The target is holo-[acyl-carrier-protein] synthase from Ignavibacteriota, an enzyme that equips acyl carrier protein with its phosphopantetheine arm. The site spans several helices, a strand and nearby loops, where aromatic side chains lie among charged ones. The binder is a 125-residue nanobody.

Target sequence: MVEGVGIDIIEVSRIQKSIEDYGELFKDKVFTREEKAYCSEKPFPYQHYAARFAAKEAFSKATGTGWNDTFSWQEVEVINEASGKPYLRLRGLALKNVGRKRVFLSLSHSGDYVAAVVVIEG

Starting nanobody: QVQLVESGGGVVQPGRSLRLSCAASGSFTLFLSIGWYRQAPGKQRELVASIQVYIGRINYADSVKGRFTISRDNSKNTMYLQMNSLKPEDTAVYYCYAYDDPEGSGGGSYGERYWGQGTQVTVSS

In silico complex, binder last:
Amino acid sequence: MVEGVGIDIIEVSRIQKSIEDYGELFKDKVFTREEKAYCSEKPFPYQHYAARFAAKEAFSKATGTGWNDTFSWQEVEVINEASGKPYLRLRGLALKNVGRKRVFLSLSHSGDYVAAVVVIEG
Amino acid sequence: QVQLVESGGGVVQPGRSLRLSCAASGSFTLFLSIGWYRQAPGKQRELVASIQVYIGRINYADSVKGRFTISRDNSKNTMYLQMNSLKPEDTAVYYCYAYDDPEGSGGGSYGERYWGQGTQVTVSS
């Protein structure tokens, strides 16, 4: 049974500007070390940073709580399989919030936009 | 460590406007999110408006969309809530807040919230 759906869309250029303006201050608060390593190795890293940002936002919306004191950005991590397929790895309060439910992630990019959809299934 | 001080509350008639201010003792760029909550008598504290500091995305509660505007002046470490077309239902104590999710917590599952003391807004007919 689907128990939650969240979607987010964000401009790659907005993420690029935030990284240019705030650097590691922004990146360290939002992205894990593994996420930063993955994104920075790509030819077009800002698209991948934007995808991770959107995925975390979509997750927070899918839980119905948003970022209002329930869990941190670092607890929701986007991991790519060798095939390139993305999924969410959850830790701490984010994992506790989901419990035994299954979490699905889909990402798409078109022009300057990245979209992320998260589905939580009980 | 960071102190937040609200000002601008008061008693006004319905349909009038007020502008709340929140001055911070430190830079707002040290936070992931800043904004305003309110608490009406007998109710839970609720989000009114927020700014995601690094990307500039602004969110409003549905009940205030189109009437309230959040803004900031980073050079003064001050944020504002312009409240137009006030209704009796807007009567509440308004709190400035800031949220941080410190990376150095060992990847912990918590964040830190900082609250002001609150400023009373009363809309009476």
């Amino acid at each position: 049974m689907v128990e939650g759906v969240g979607i987010d869309i964000i401009e790659v250029s907005r993420i690029q500007k935030s990284i240019e303006d705030y650097g590691e201050l922004f990146k360290d608060k939002v992205f894990t070390r593994e996420e930063k390593a993955y994104c920075s190795e790509k030819p077009f890293p800002y698209q991948h940073y934007a995808a991770r940002f959107a995925a975390k936002e979509a997750f927070s919306k899918a839980t119905g709580t948003g970022w209002n004191d329930t869990f941190s950005w670092q607890e929701v991590e986007v991991i790519n399989e060798a095939s390139g397929k993305p999924y969410l790895r959850l830790r701490g309060l984010a994992l506790k919030n989901v419990g035994r439910k299954r979490v699905f992630l889909s990402l798409s990019h078109s022009g300057d936009y990245v979209a992320a959809v998260v589905v939580i299934e009980g | 460590q960071v102190q937040l001080v609200e000002s601008g509350g008061g008693v006004v008639q319905p349909g009038r406007s007020l502008r709340l201010s929140c001055a911070a003792s430190g830079s707002f760029t040290l936070f992931l999110s800043i904004g305003w909550y309110r608490q009406a008598p007998g109710k839970q504290r609720e989000l009114v408006a927020s700014i995601q500091v690094y990307i500039g995305r602004i969110n409003y509660a549905d009940s205030v969309k189109g009437r309230f505007t959040i803004s900031r002046d980073n050079s003064k470490n001050t944020m504002y809530l312009q409240m137009n077309s006030l209704k009796p239902e807007d009567t509440a104590v308004y709190y400035c807040y800031a949220y941080d999710d410190p990376e150095g917590s060992g990847g912990g599952s918590y964040g830190e919230r900082y609250w002001g003391q609150g400023t009373q807004v009363t809309v009476s007919s």

Every structure and outcome here is computed by a model, and none is measured at the bench. Numbering runs sequentially along each chain, with no antibody scheme. Edits are always to the binder, and each variant is built on and compared with the running best, initially the starting nanobody.

The first variant combines Q52I and Y54F in CDR2 with E112Y and R113D in CDR3. Q52 hydrogen-bonds to target E57, while Y54 lies among target Y22, L25, F26 and K29. E112 has no steady partner, and R113 forms a salt bridge with target D69 and a hydrogen bond to the W67 backbone. The predicted effect is strongly unfavorable for binding. The model cannot place the binder reliably. Losing polar bonds at 52 and 113 could contribute, but the edits cannot be separated.

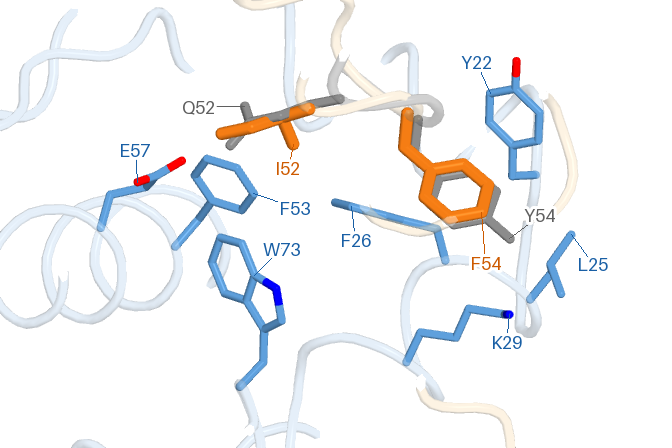
Binder edits Y54F and Q52I near target Y22, F26, K29 and E57, with old side chains in gray, new ones in orange and target residues in blue. Throughout, dashed lines are the polar contacts of just the one model drawn; the text follows the consensus of the predictions, so the two can differ.

Next, Y54F and R113D come with D101S, which replaces a CDR3 aspartate bonded to target S72 and the W73 backbone. Carrying these edits, the binder is expected to attach less firmly. F54 keeps the tyrosine's contacts and S101 bonds to target S72 and Q74, but D113 only grazes target D69. Turning a salt bridge into a pairing of acids is the likeliest cost.

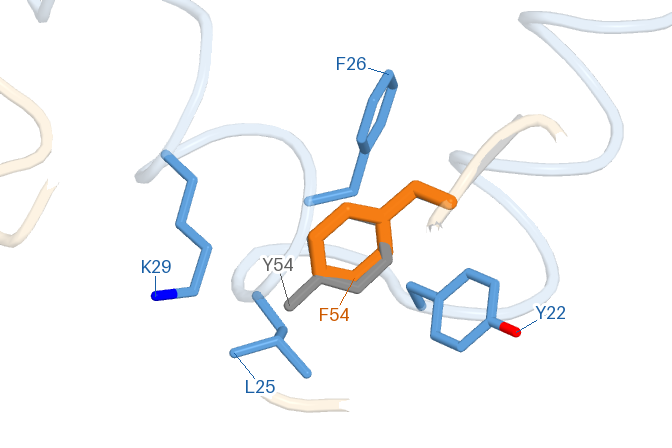
Y54F with target Y22, L25, F26 and K29.

Y110L changes a CDR3 tyrosine that has no steady contact. Predicted engagement of the target stays about the same. The leucine reaches target T70 and L93, but that nonpolar contact apparently adds little, and the edit is not kept.

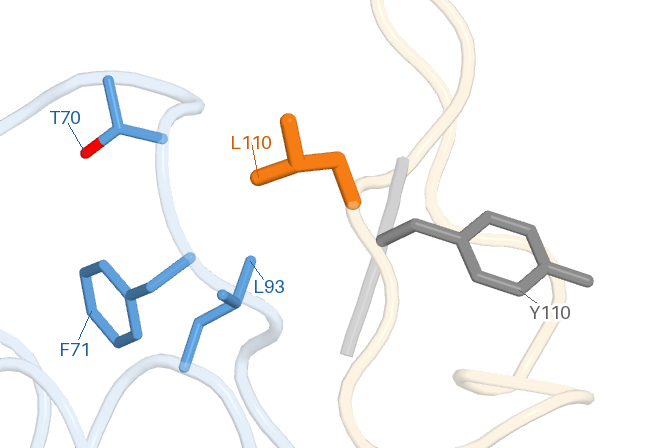
Y110L with target T70, F71 and L93.

Another variant brings together L30F, Y54T, R57Y and D101I. In CDR1, L30 bonds through its backbone to target K29. In CDR2, R57 forms salt bridges with target D8 and E57 and bonds to the I9 backbone. Y54 and D101 sit as before. The prediction is a much worse binder, with no dependable placement. Threonine probably cannot fill the space of a ring, and tyrosine lacks arginine's charge, though neither change is tested alone here.

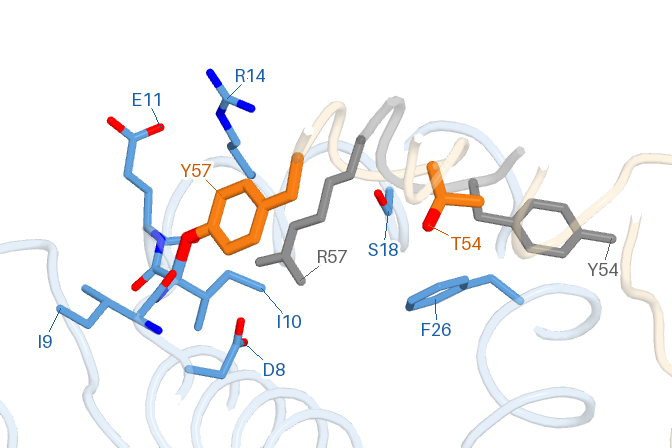
R57Y and Y54T with target D8, I9, R14, S18 and F26.

Q52W, I55A, D100V and S109L follow. Q52 bonds to target E57, I55 rests against target R14 and F53, D100 pairs with target K29, and the S109 backbone bonds to target E75. The computed effect on binding is strongly unfavorable, and no clear complex emerges. Added bulk at 52, a gap at 55 and a missing charge at 100 are all plausible causes.

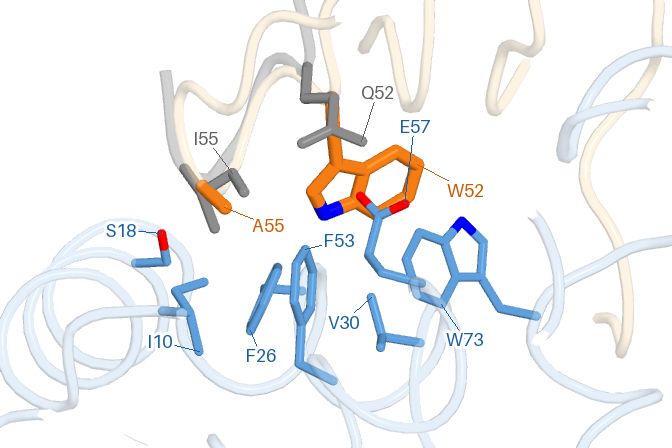
I55A and Q52W with target F26, F53, E57 and W73.

V53I enlarges a CDR2 residue that only brushes target Y22. The binder is predicted to attach about as firmly as before. Isoleucine brushes Y22 just as lightly, so the extra carbon seems to find nothing useful, and valine stays.

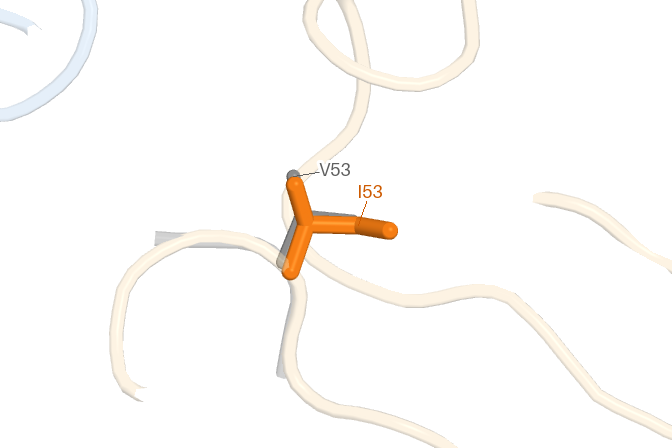
V53I, with no target residue close enough to draw.

The next edits are L32I, R57Q and G108F. L32 in CDR1 leans on target K29, R57 holds target D8 and E57, and G108 in CDR3 skims target S72 and E75. Modelled engagement wanes sharply, leaving the binder's position uncertain. Glutamine can donate hydrogen bonds but cannot replace a salt bridge. The altered branching at 32 and the ring at 108 may also matter.

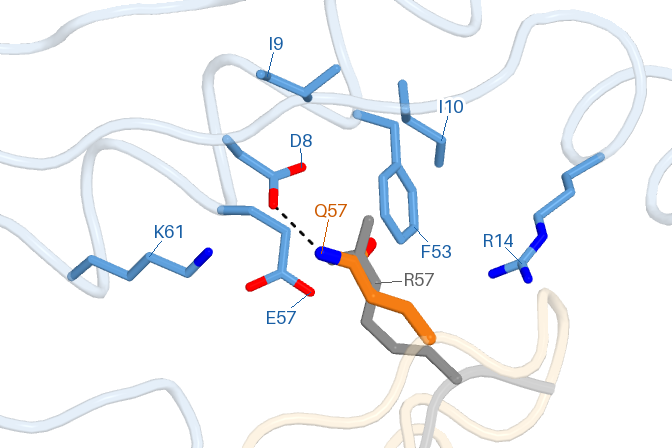
R57Q with target D8, I9, R14, E57 and K61.

L32I returns with Y54H, I55E and E103L. Besides L32's contact with target K29, these affect Y54 beside target Y22 and F26, I55 against target R14 and F53, and E103 of CDR3 against target D28. The result is a far worse predicted binder that the model cannot dock with confidence. Polar replacements at 54 and 55 probably suit the aromatic surface poorly, although the blame cannot be assigned.

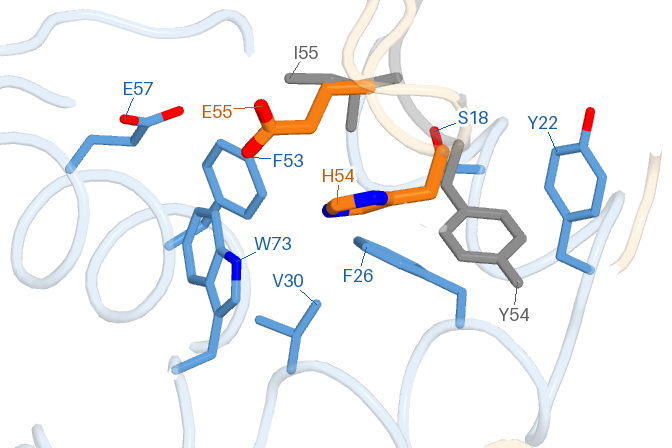
Y54H and I55E, laid onto the earlier design's pose, with target Y22, F26, F53 and E57.

Y54F and R113D are then joined by I55V, trimming the isoleucine that touches target R14 and F53. The predicted effect is unfavorable for binding, and there is no reliable structure to inspect. Since the CDR2 edits are conservative, suspicion again falls on the charge reversal near target D69. The starting nanobody remains the running best.

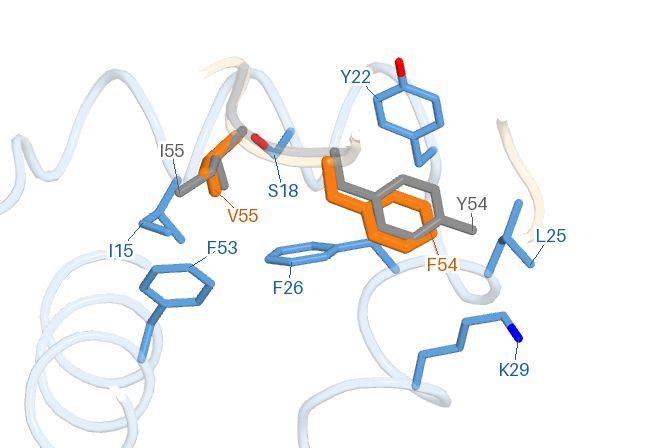
Y54F and I55V with target Y22, L25, F26, K29 and F53.

R57N alone replaces the arginine that reaches target D8, E57 and the I9 backbone. Carrying it, the binder is expected to attach far less firmly, and it no longer settles in a trustworthy position. This single edit shows how much depends on position 57. Asparagine is short and neutral, so it presumably cannot bridge the acids. Arginine appears worth having even with the positive target residues R14 and K61 nearby.

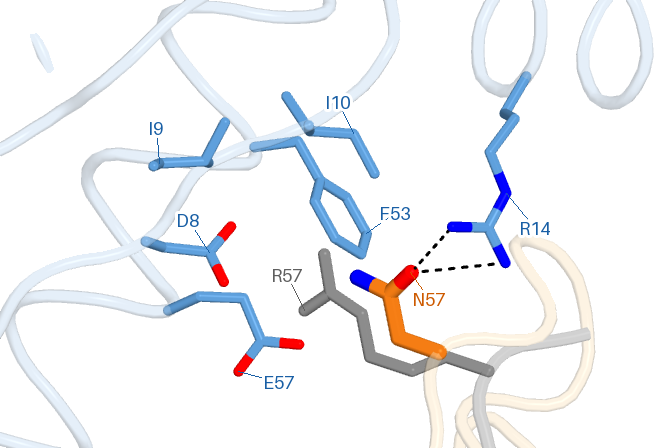
R57N with target D8, I9, R14, F53 and E57.

Y99H, P102F and G111S all fall in CDR3. Y99 lightly touches target F71 and S72, while P102 and G111 have no steady partners. Predicted engagement intensifies, and this variant becomes the running best. The new side chains make only glancing contacts: H99 with target W67, F102 with D28 and Q74, and S111 with S72.

The larger shifts are elsewhere. Binder E103 leaves target D28 for a salt bridge with R33, binder L32 gains target W73, and binder R113 loses its salt bridge with target D69. Replacing a proline and a glycine may let the loop settle differently, but no edit can be credited alone.

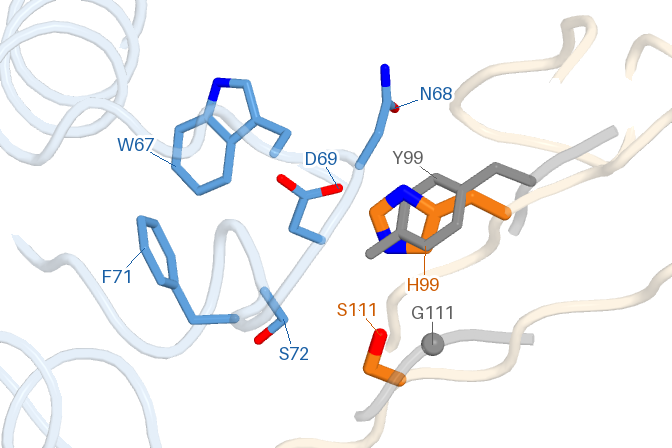
Y99H and G111S with target W67, N68, D69, F71 and S72.

G106S adds a small side chain at a CDR3 position with no steady contact. The model predicts essentially no change in binding. Serine finds no partner either, and the edit is dropped.

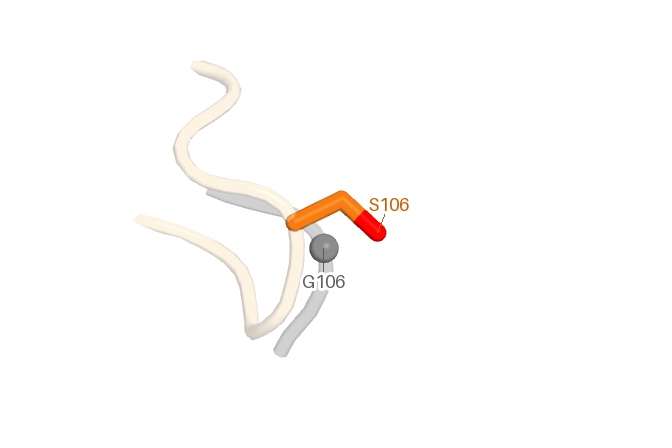
G106S, with no target residue near enough to be shown.

The next variant carries T29L, D101S, E103K and G104Y. T29 in CDR1 grazes target L25, D101 touches target S72 and bonds to the W73 backbone, E103 pairs with target R33, and G104 brushes that same arginine. The computed effect is roughly neutral for binding, so the running best stands. L29 meets target Y22 and S101 adds a bond to target Q74. K103 gives up R33 to lie against Q74, and Y104 has no steady contact. Gains and losses may be cancelling.

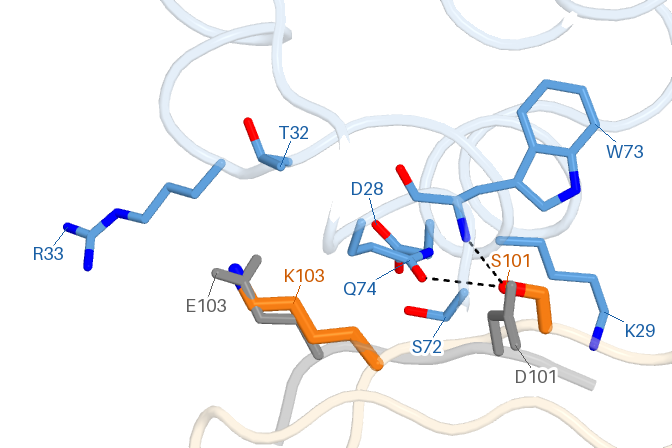
E103K and D101S with target D28, K29, R33, S72 and Q74.

D101S is now made by itself, at the aspartate beside target S72 and W73. With it, the binder is predicted to attach much more firmly, and this becomes the running best. Serine keeps the S72 contact and hydrogen-bonds to target Q74 and the K29 backbone. Binder F102 also gains a backbone bond to target Q74, while binder S109 and S111 settle against target E75 and S72.

A small, neutral hydroxyl probably fits this spot better than a carboxylate, which is costly to bury and cannot donate hydrogen bonds. The earlier variants containing D101S may have masked its benefit with charge reversals at 113 or 103.

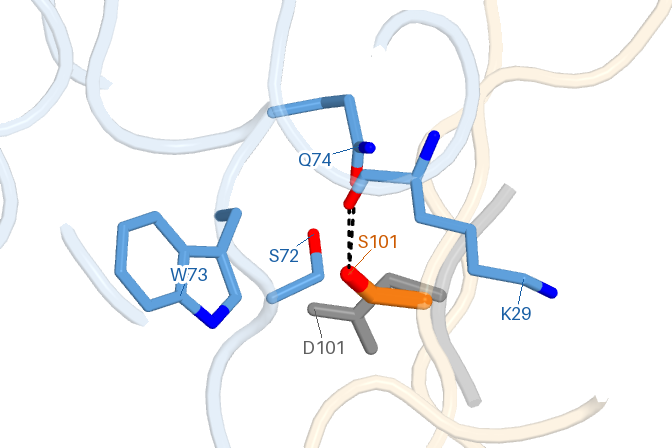
D101S with target K29, S72, W73 and Q74.

R57Y is next combined with S105R, G106K and Y110V in CDR3. R57 bridges target D8 and E57, S105 skims target R33, G106 has no steady partner, and Y110 skims target S72 and Q74. Modelled engagement wanes, and the edits are discarded. Y57 lies against target I10, R14 and F53, but the salt bridges are gone, and the other new residues contribute little. Binder F102 also loses its bond to target Q74. As with R57N, the missing charge is a likely cause, and aromatic contact does not seem to compensate.

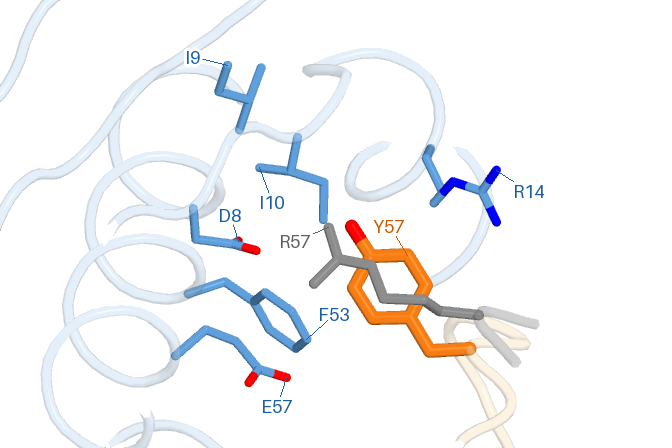
R57Y with target D8, I10, R14, F53 and E57.

L30P, Y54F, G104D and S109P come together. L30 and G104 bond through their backbones to target K29 and R33 respectively, Y54 lies beside target Y22, L25, F26 and K29, and S109 touches target Q74 and E75. The prediction is a better binder, which takes over as the running best. Both backbone bonds survive, P30 adds contact with target L25, P109 reaches target R91, and F54 keeps the tyrosine's partners.

The prolines may stiffen their loops in useful shapes, and D104 may suit the positive R33 nearby, but their shares are unknown. Y54F is evidently tolerated here, which strengthens the case against R113D in the earlier variants that carried both.

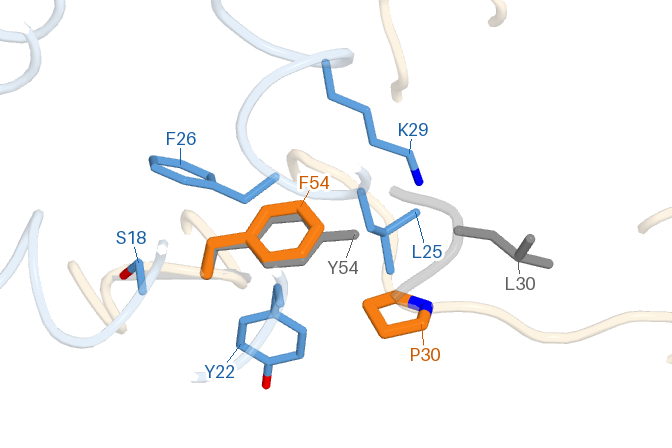
Y54F and L30P with target S18, Y22, L25, F26 and K29.

L32V and I55V shorten the side chains touching target K29 and W73, and target R14 and F53, respectively. They come with Y110I, at the tyrosine skimming target S72 and Q74. The predicted effect is about neutral for binding, and the edits are not kept. All the replacements retain their partners, suggesting that these positions accept somewhat smaller nonpolar residues.

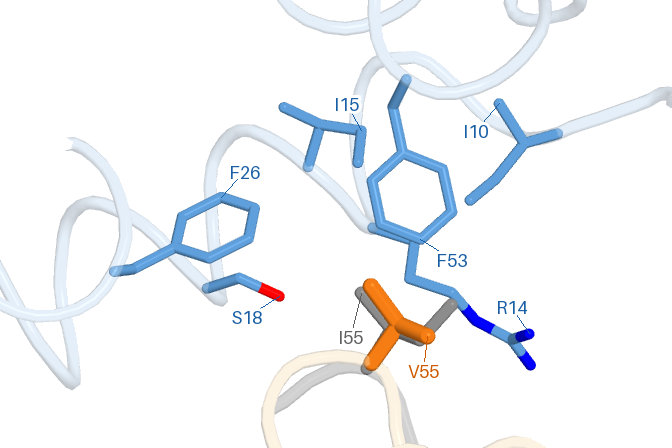
I55V with target I10, R14, F26 and F53.

L32Y, D100W, F102E and E103N affect a closely linked group. L32, D100 and F102 all touch target K29, D100 through a salt bridge, while E103 forms salt bridges with target R33 and R91. Carrying these edits, the binder is expected to attach far less firmly, and the model finds no convincing placement. Large rings at 32 and 100 may crowd K29 just as the salt bridges are removed, though no single cause is isolated.

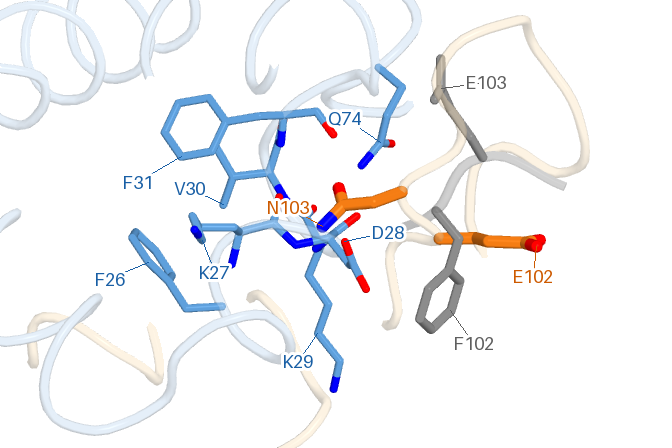
E103N and F102E, laid onto the earlier design's pose, with target D28, K29, F31 and Q74.

The overall best design carries L30P, Y54F, Y99H, D101S, P102F, G104D, S109P and G111S. It is predicted to bind far better than the starting nanobody, with a confidently modelled interface.

Final nanobody: QVQLVESGGGVVQPGRSLRLSCAASGSFTPFLSIGWYRQAPGKQRELVASIQVFIGRINYADSVKGRFTISRDNSKNTMYLQMNSLKPEDTAVYYCYAHDSFEDSGGGPYSERYWGQGTQVTVSS

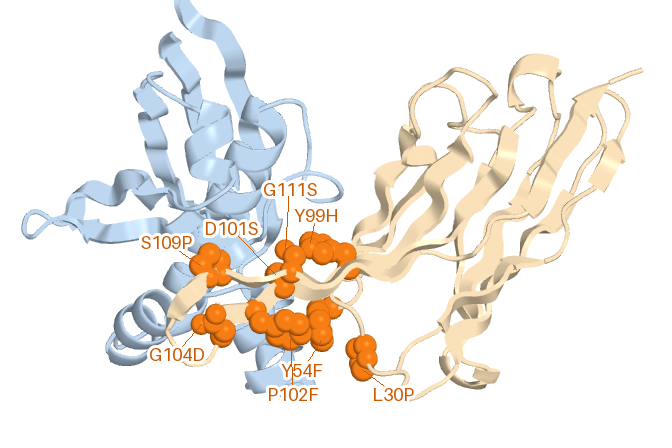
The whole final complex, with the target in pale blue, the binder in pale orange and side chains that differ from the start as orange spheres.

For this target, the predictions favor a long, positive side chain at binder position 57 to reach target D8 and E57, and a small hydrogen-bonding serine at 101 beside target K29, S72 and Q74. These have the clearest support, since each position was tested alone. The predictions also favor an aromatic ring at 54 against target Y22, L25 and F26, with its hydroxyl optional, and modest nonpolar residues at 32 and 55 against target W73 and F53.

With less direct evidence, they favor acids at binder 100 and 103 facing target K29, R33 and R91, glutamine at 52 for target E57, and arginine at 113 for the backbone of target W67, N68 and F71. Prolines at 30 and 109 and phenylalanine at 102 belong to favorable combinations, while single edits at 53, 106 and 110 make little difference. Above all, the predictions argue against removing the charge at 57. More tentatively, they discourage an acid at 113, polar replacements at 54 and 55, and bulky rings at 32, 52 and 100.